# Swapping side chains on a nanobody against a GIY-YIG nuclease family protein

The starting nanobody sits against a helix and a neighbouring strand near the C-terminus of its target, a GIY-YIG nuclease family protein from Eggerthellaceae. All structures and outcomes here are computed, and none has been tested by experiment.

Target sequence: MDKSRRSQLKREALSFKPRMGVVRFLCKETGERFLVAAPNVEARVNRVRLQVETGTMRNKRFEELWRRCGEEGFEVSVAEELEYADGVEDYTDELDILLQICLERDGGAQRL

Starting nanobody: EVQLVESGGGLVQAGGSLRLSCVASGISIKGLTLAWYRQPPGNERDWVATILPKSTVRADSVKGRFTVSRDNAKNTLYLQMNSLEPEDTATYYCWDRDNKIWGQGTLVTVSS

This is the structural model for those sequences.
């Protein structure tokens, strides 16, 4: 495998490291904020859409607001991004700690 | 009992670098969630960076310029600050989230 091929493979592997951290859903009309930690923030947003669509969203207040206001009625952002570390494959505990920190710093926010 | 002591602050020219240290005594920092905060003159204390047991997270304003790390053998938390700007002028504090203990701070002044 030549140097060009190895460099390409490395770039491709790096592009598959999704953003991870805490996603914030802010209802623009009420100011209510919902937080969830995820190893892939983009995938989690997609899953939230599906959960509301299929009626499997556990947070009933969030579901009510999303159905009433629509996705355009929410501001969806990454509240905090967790950085990858060498030799770590499981960030479950790290993401839970980060979510707790985010909830502490935003006392009005709730878990999604 | 348990103490956190910051050091390494001082006067530095814009574009320069400093490394801050936070030495812990009375506890081991291994596995703890520790943070750096800063308080600019006349302003509120702002979060800078957090080191979790396996990972880190930094405020957007310092990404690419500041790096947080720990040395368990020296029981010391570090903040490496590069490409310093005048707006980085502040008293820098370390904070132990697990034990809810603040250090006394170290002053960093960045001149233009």
């Amino acid at each position: 495998m030549d140097k060009s091929r190895r460099s390409q493979l490395k770039r491709e592997a790096l592009s598959f490291k999704p953003r991870m951290g805490v996603v914030r859903f802010l209802c623009k009309e009420t100011g209510e904020r919902f937080l969830v930690a995820a190893p892939n923030v983009e995938a989690r947003v997609n899953r939230v859409r599906l959960q509301v669509e299929t009626g499997t969203m556990r947070n009933k207040r969030f579901e009510e607001l999303w159905r009433r206001c629509g996705e355009e009625g929410f501001e969806v952002s990454v509240a905090e991004e967790l950085e990858y570390a060498d030799g770590v494959e499981d960030y479950t505990d790290e993401l839970d700690i980060l979510l707790q920190i985010c909830l502490e710093r935003d006392g009005g926010a709730q878990r999604l | 009992e348990v103490q956190l002591v910051e050091s390494g602050g001082g006067l530095v020219q814009a574009g320069g670098s400093l490394r801050l240290s936070c030495v812990a005594s009375g506890i081991s920092i291994k596995g703890l969630t520790l943070a750096w905060y800063r308080q600019p003159p006349g302003n509120e204390r702002d979060w800078v960076a957090t080191i979790l047991p396996k990972s880190t997270v930094r405020a957007d304003s310092v990404k690419g310029r500041f790096t947080v790390s720990r040395d368990n053998a020296k029981n010391t938390l570090y903040l490496q600050m590069n490409s310093l700007e005048p707006e980085d002028t502040a008293t820098y504090y370390c904070w132990d989230r697990d034990n809810k203990i603040w250090g006394q701070g170290t002053l960093v002044t960045v001149s233009s």

Numbering is sequential along each chain, with no antibody numbering scheme, and every swap is in the binder.

The target's surface here mixes glutamates with hydrophobic side chains. In the binder's CDR2, L52 and P53 rest on target I97, K54 and S55 hydrogen-bond to E94, and T56 and R58 engage E83, the latter through a salt bridge. From the framework, W47 lies against target E80 and R105, while K63 pairs with E81. In CDR3, R97 reaches target Q100, I101 and E104.

Each variant is built on the running best and compared with it.

## V to R at position 57

Q: Binder V57, in CDR2, only grazes target E80, E81 and L98. What does arginine do here?

A: It scores below the starting design and is dropped. The variant has no reliable pose. The nearby glutamates could suit a positive charge, but a long, charged side chain may fit poorly beside L98.

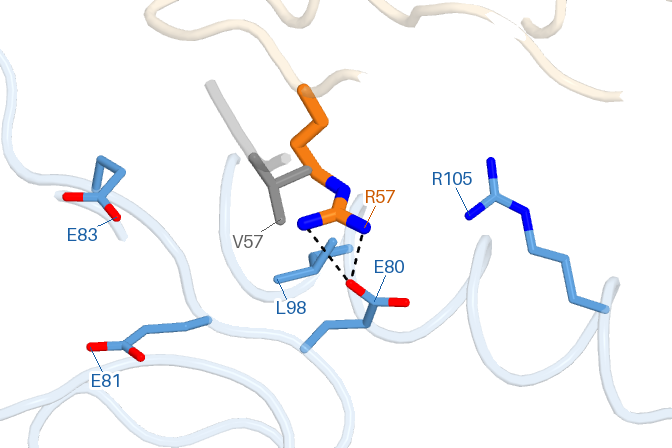
V to R at position 57 near target E80, E81 and L98, with the old side chain gray, the new one orange and target residues blue. Only one of the repeated predictions is pictured each time, with dashes for its possible hydrogen bonds; only those that persist from model to model count as bonds in the text.

## S to R at position 55

Q: How does arginine fare in place of CDR2's S55?

A: It is predicted to weaken binding, so serine stays. Serine lies against target L82 and hydrogen-bonds to E94, whereas the arginine variant cannot be placed with confidence. Space may matter more here than opposite charges.

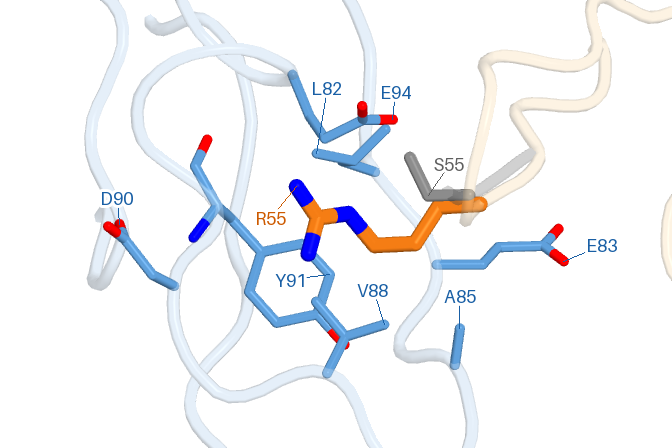
S to R at position 55, overlaid on the earlier pose near target L82, E83 and E94.

## T to I at position 33, P to E at position 53

Q: What follows from pairing isoleucine in CDR1 with glutamate in CDR2?

A: The predicted effect is positive, and this becomes the running best. I33 packs against target I97, which threonine only brushed, while E53 gives up proline's contact with that residue and finds no steady partner.

The pose shifts as well. Binder W47 moves from target E80 and R105 onto L98 and I101, T50 meets I97, and K54 leaves V88. More hydrophobic packing could explain the gain, though this variant cannot assign it to either swap.

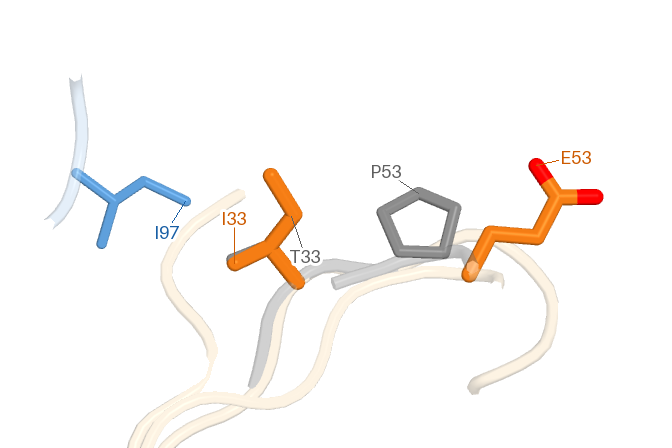
T to I at position 33 and P to E at position 53 with target I97, the old binder overlaid on the new pose.

## A to Q at position 59

Q: What if A59, in CDR2, becomes the longer, polar glutamine?

A: The swap is predicted to be harmless but no help, and alanine stays. Both residues only skim target E80 and R105, so the extra length adds no firm contact.

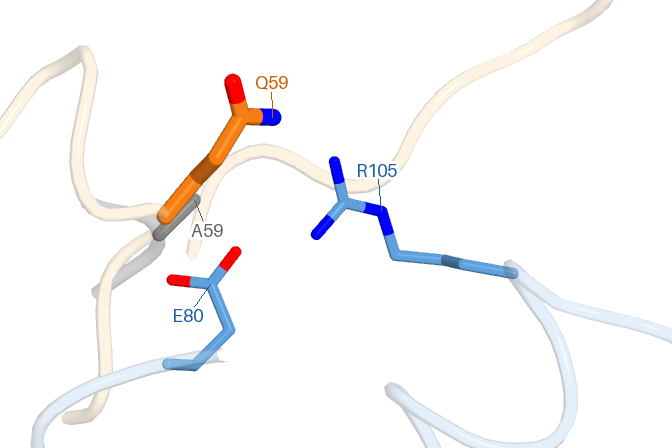
A to Q at position 59 beside target E80 and R105.

## L to F at position 52, V to R at position 57

Q: How does CDR2 take an aromatic ring and an arginine together?

A: The variant scores far below the running best and is discarded. Binder L52 had rested on target D93, and V57 on L82 and E94, but now no convincing pose emerges. Arginine was already unfavorable at 57, so phenylalanine's share is unclear.

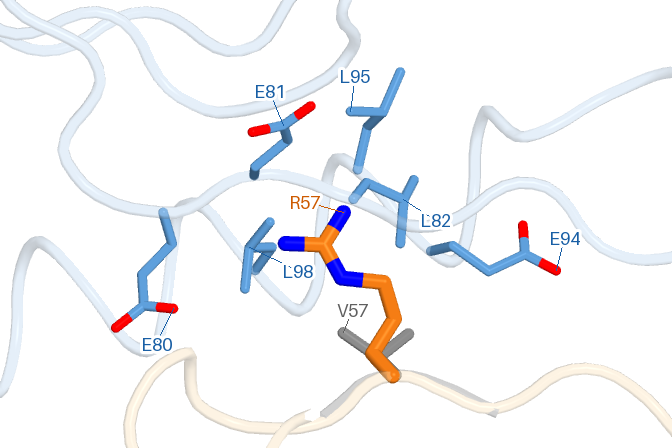
V to R at position 57, overlaid on the earlier pose near target L82, E94 and L98.

## I to T at position 33

Q: What happens when position 33 returns to threonine while E53 remains?

A: It scores about level with the running best, which keeps I33. The close contact with target I97 fades to a light touch at little cost. This points to P to E at position 53 as the main source of the earlier gain. Since E53 has no steady contact, its effect may be indirect, perhaps through loop shape.

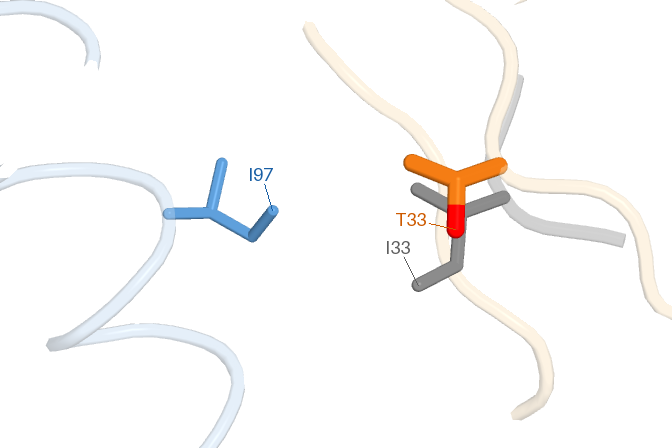
I to T at position 33 next to target I97.

## L to G at position 52, A to V at position 59

Q: What comes of removing one CDR2 side chain and enlarging another?

A: The pair is predicted to weaken binding greatly, and neither swap is kept. With no dependable pose, there is nothing to compare with leucine's packing on target D93 or alanine's light touch on E80 and R105. Glycine may loosen the loop, or branched valine may crowd it.

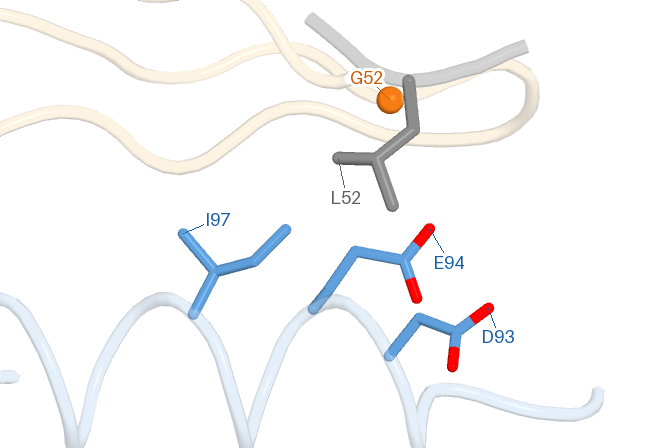
L to G at position 52 near target D93, E94 and I97.

## S to Q at position 55, R to N at position 97

Q: How do amide side chains perform at these CDR2 and CDR3 positions?

A: The predicted effect is strongly negative, so both are dropped. Q55 trades serine's hydrogen bond with target E94 for bonds to the backbone of E81 and E83. Binder N97 rests on target I97 and loses arginine's bond to Q100.

In the shifted pose, binder W47 leaves L98, L52 leaves D93, and T50 slides from I97 to I101. The new hydrogen bonds apparently do not repay these losses, and either swap could be responsible.

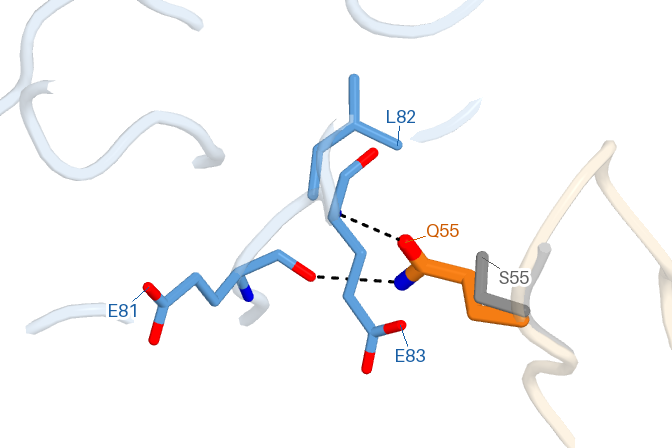
S to Q at position 55 with target E81, L82 and E83, the old binder overlaid on the new pose.

## T to R at position 50, L to F at position 52

Q: What is the effect of these two larger residues in CDR2?

A: They are predicted to be very harmful and are set aside. T50 and L52 had packed against target I97 and D93 respectively, and the variant's placement is uncertain. Extra bulk against the helix is a plausible cause, but the swaps cannot be separated.

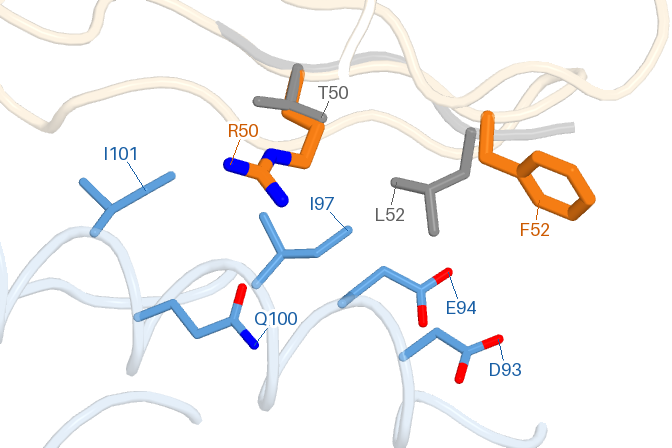
T to R at position 50 and L to F at position 52, overlaid on the earlier pose near target D93 and I97.

## V to N at position 57

Q: Asparagine is close to valine in size, but polar. How does it compare?

A: It scores far below valine, which stays. The binder takes a different pose, with N57 hydrogen-bonding to target E80 where V57 had packed on L82 and E94. Together with the arginine result, this suggests that the site prefers a nonpolar side chain.

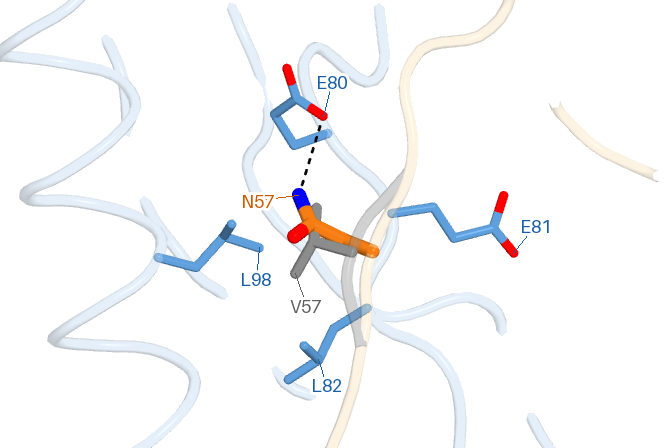
V to N at position 57 near target E80 and L82, the old binder overlaid on the new pose.

## I to V at position 33, T to K at position 56

Q: What about a shorter side chain in CDR1 and a lysine in CDR2?

A: The predicted effect is negative, and the running best stands. V33 only brushes target I97, and K56 just reaches L82, where threonine had no steady contact. Binder L52 also loses D93, and R97 loses its bond to Q100. Because threonine was tolerated at 33, lysine is the likelier cause, though it is not tested alone.

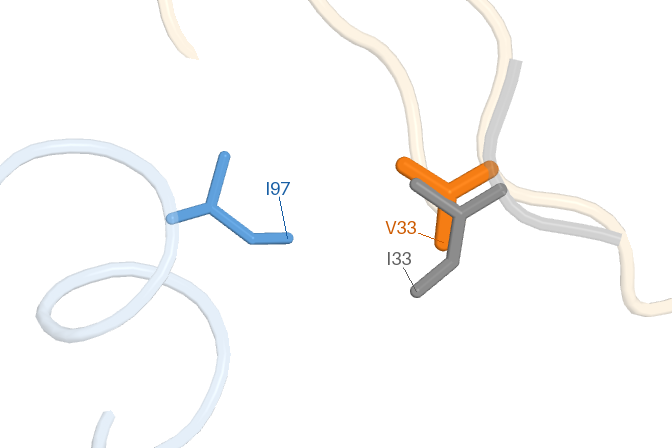
I to V at position 33 beside target I97.

## S to G at position 55

Q: What happens if position 55 has no side chain at all?

A: Glycine is predicted to strengthen binding and joins the running best. The contacts do not explain why: serine's hydrogen bond to target E94 disappears, leaving a faint touch, and binder T50 loses I97. Glycine may let the CDR2 turn bend more comfortably, which would fit the poorer results of variants with larger residues here.

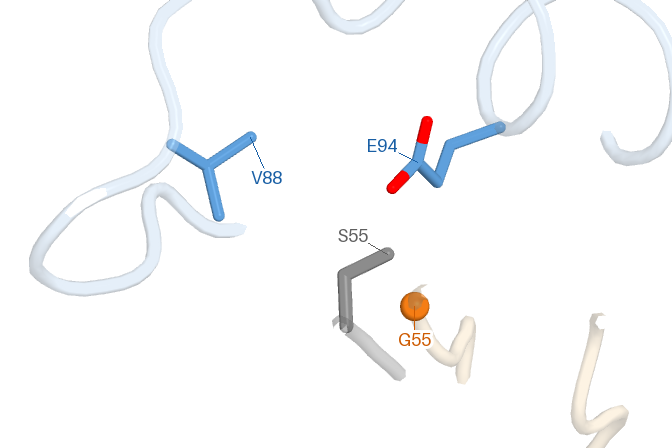
S to G at position 55 near target V88 and E94.

## V to L at position 57

Q: How does leucine, one carbon larger than valine, fare at 57?

A: It scores above the running best and is carried forward. Valine packed on target L82, E94 and I97, while leucine keeps the last two and exchanges L82 for L98. Binder W47 also gains E80, and L52 gains E94. Leucine probably fills the helix's hydrophobic face better, without the polar groups that arginine and asparagine brought.

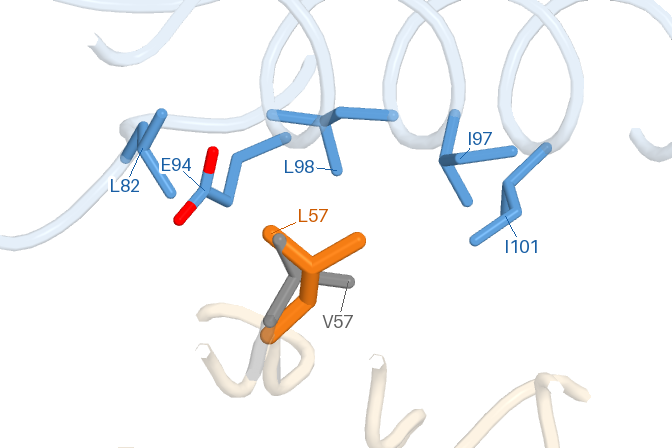
V to L at position 57 among target L82, E94, I97 and L98.

## K to R at position 54, R to S at position 58

Q: What follows when CDR2 gains an arginine at one position and loses one at another?

A: The predicted effect is strongly negative, and both swaps are dropped. No trustworthy pose remains. K54 only grazed target E94, but R58 formed a salt bridge with E83 that serine cannot make, so position 58 is the likelier cause.

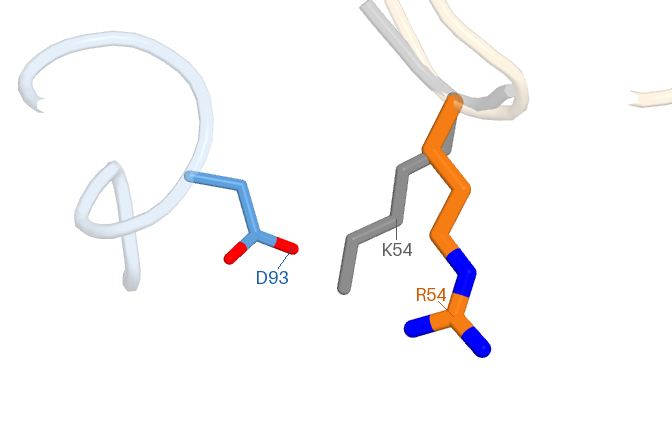
K to R at position 54 near target D93.

## K to R at position 54

Q: What does the swap at 54 do by itself?

A: Its predicted effect is about neutral, so lysine stays. A faint contact with target E94 becomes a faint one with D93. This implicates the loss of R58 in the previous variant.

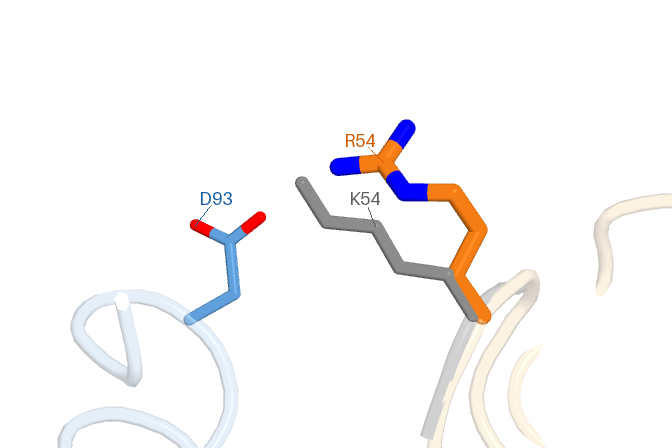
K to R at position 54 beside target D93.

## L to Y at position 52, A to H at position 59

Q: How do two ring-shaped side chains fare in CDR2?

A: They score far below the running best and are not kept. Leucine had packed on target D93 and E94, and alanine had grazed E80, but the variant has no clear pose. Every variant that replaces L52 has fared badly, hinting that its shape matters, although each carries a second swap.

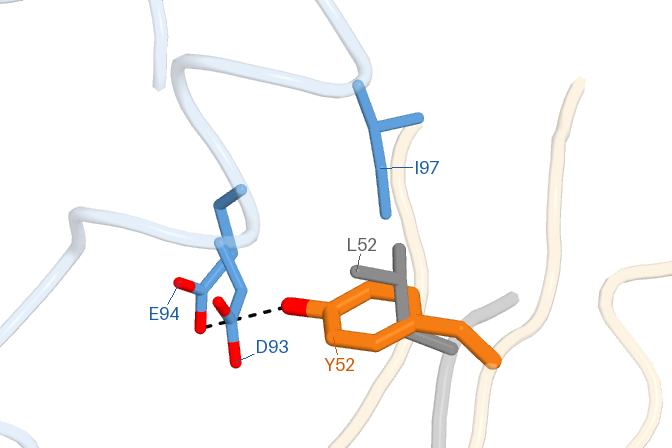
L to Y at position 52 near target D93, E94 and I97.

## R to Y at position 58

Q: What happens when tyrosine takes the place of R58 in CDR2?

A: It is predicted to be very harmful, and arginine stays. The salt bridge to target E83 is gone, and tyrosine only skims E80. As with serine, losing the charge pair is the simplest explanation.

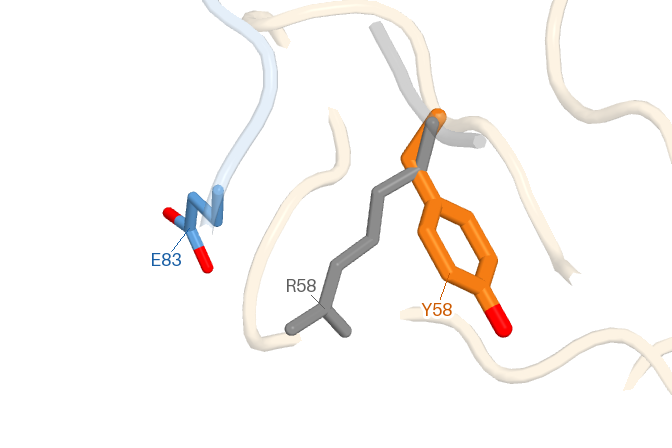
R to Y at position 58 next to target E83.

## The final design

The best design overall carries T to I at position 33, P to E at position 53, S to G at position 55 and V to L at position 57. It scores far above the start, and its interface is predicted with confidence.

Final nanobody: EVQLVESGGGLVQAGGSLRLSCVASGISIKGLILAWYRQPPGNERDWVATILEKGTLRADSVKGRFTVSRDNAKNTLYLQMNSLEPEDTATYYCWDRDNKIWGQGTLVTVSS

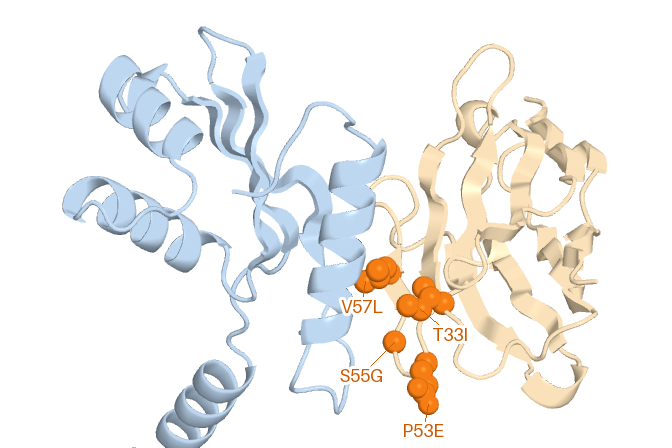
The final complex, with the target pale blue, the binder pale orange and the side chains that differ from the start as orange spheres.

## What this target wants from a binder

The predictions favor hydrophobic cover over target I97, L98 and I101, supplied by binder W47, L57 and I33. Leucine is the best residue tried at 57, while position 33 also accepts threonine. Binder L52, against target D93 and E94, looks worth keeping, though it is never changed alone.

Around that patch, the predictions favor arginine at 58 for its salt bridge to target E83. Binder R97 bonds to Q100 and pairs with E104, but its value is not isolated. In the framework, D60 hydrogen-bonds to target E80 and E81 despite their like charges, and K63 rests on E83. Glycine at 55 and glutamate at 53 are preferred, possibly for loop shape. Position 54 tolerates arginine, and 59 tolerates glutamine.

The predictions argue against polar or charged residues at 57, long side chains at 55 and the loss of R58. Although this surface is acidic, no variant that adds a positive charge scores above the design it came from.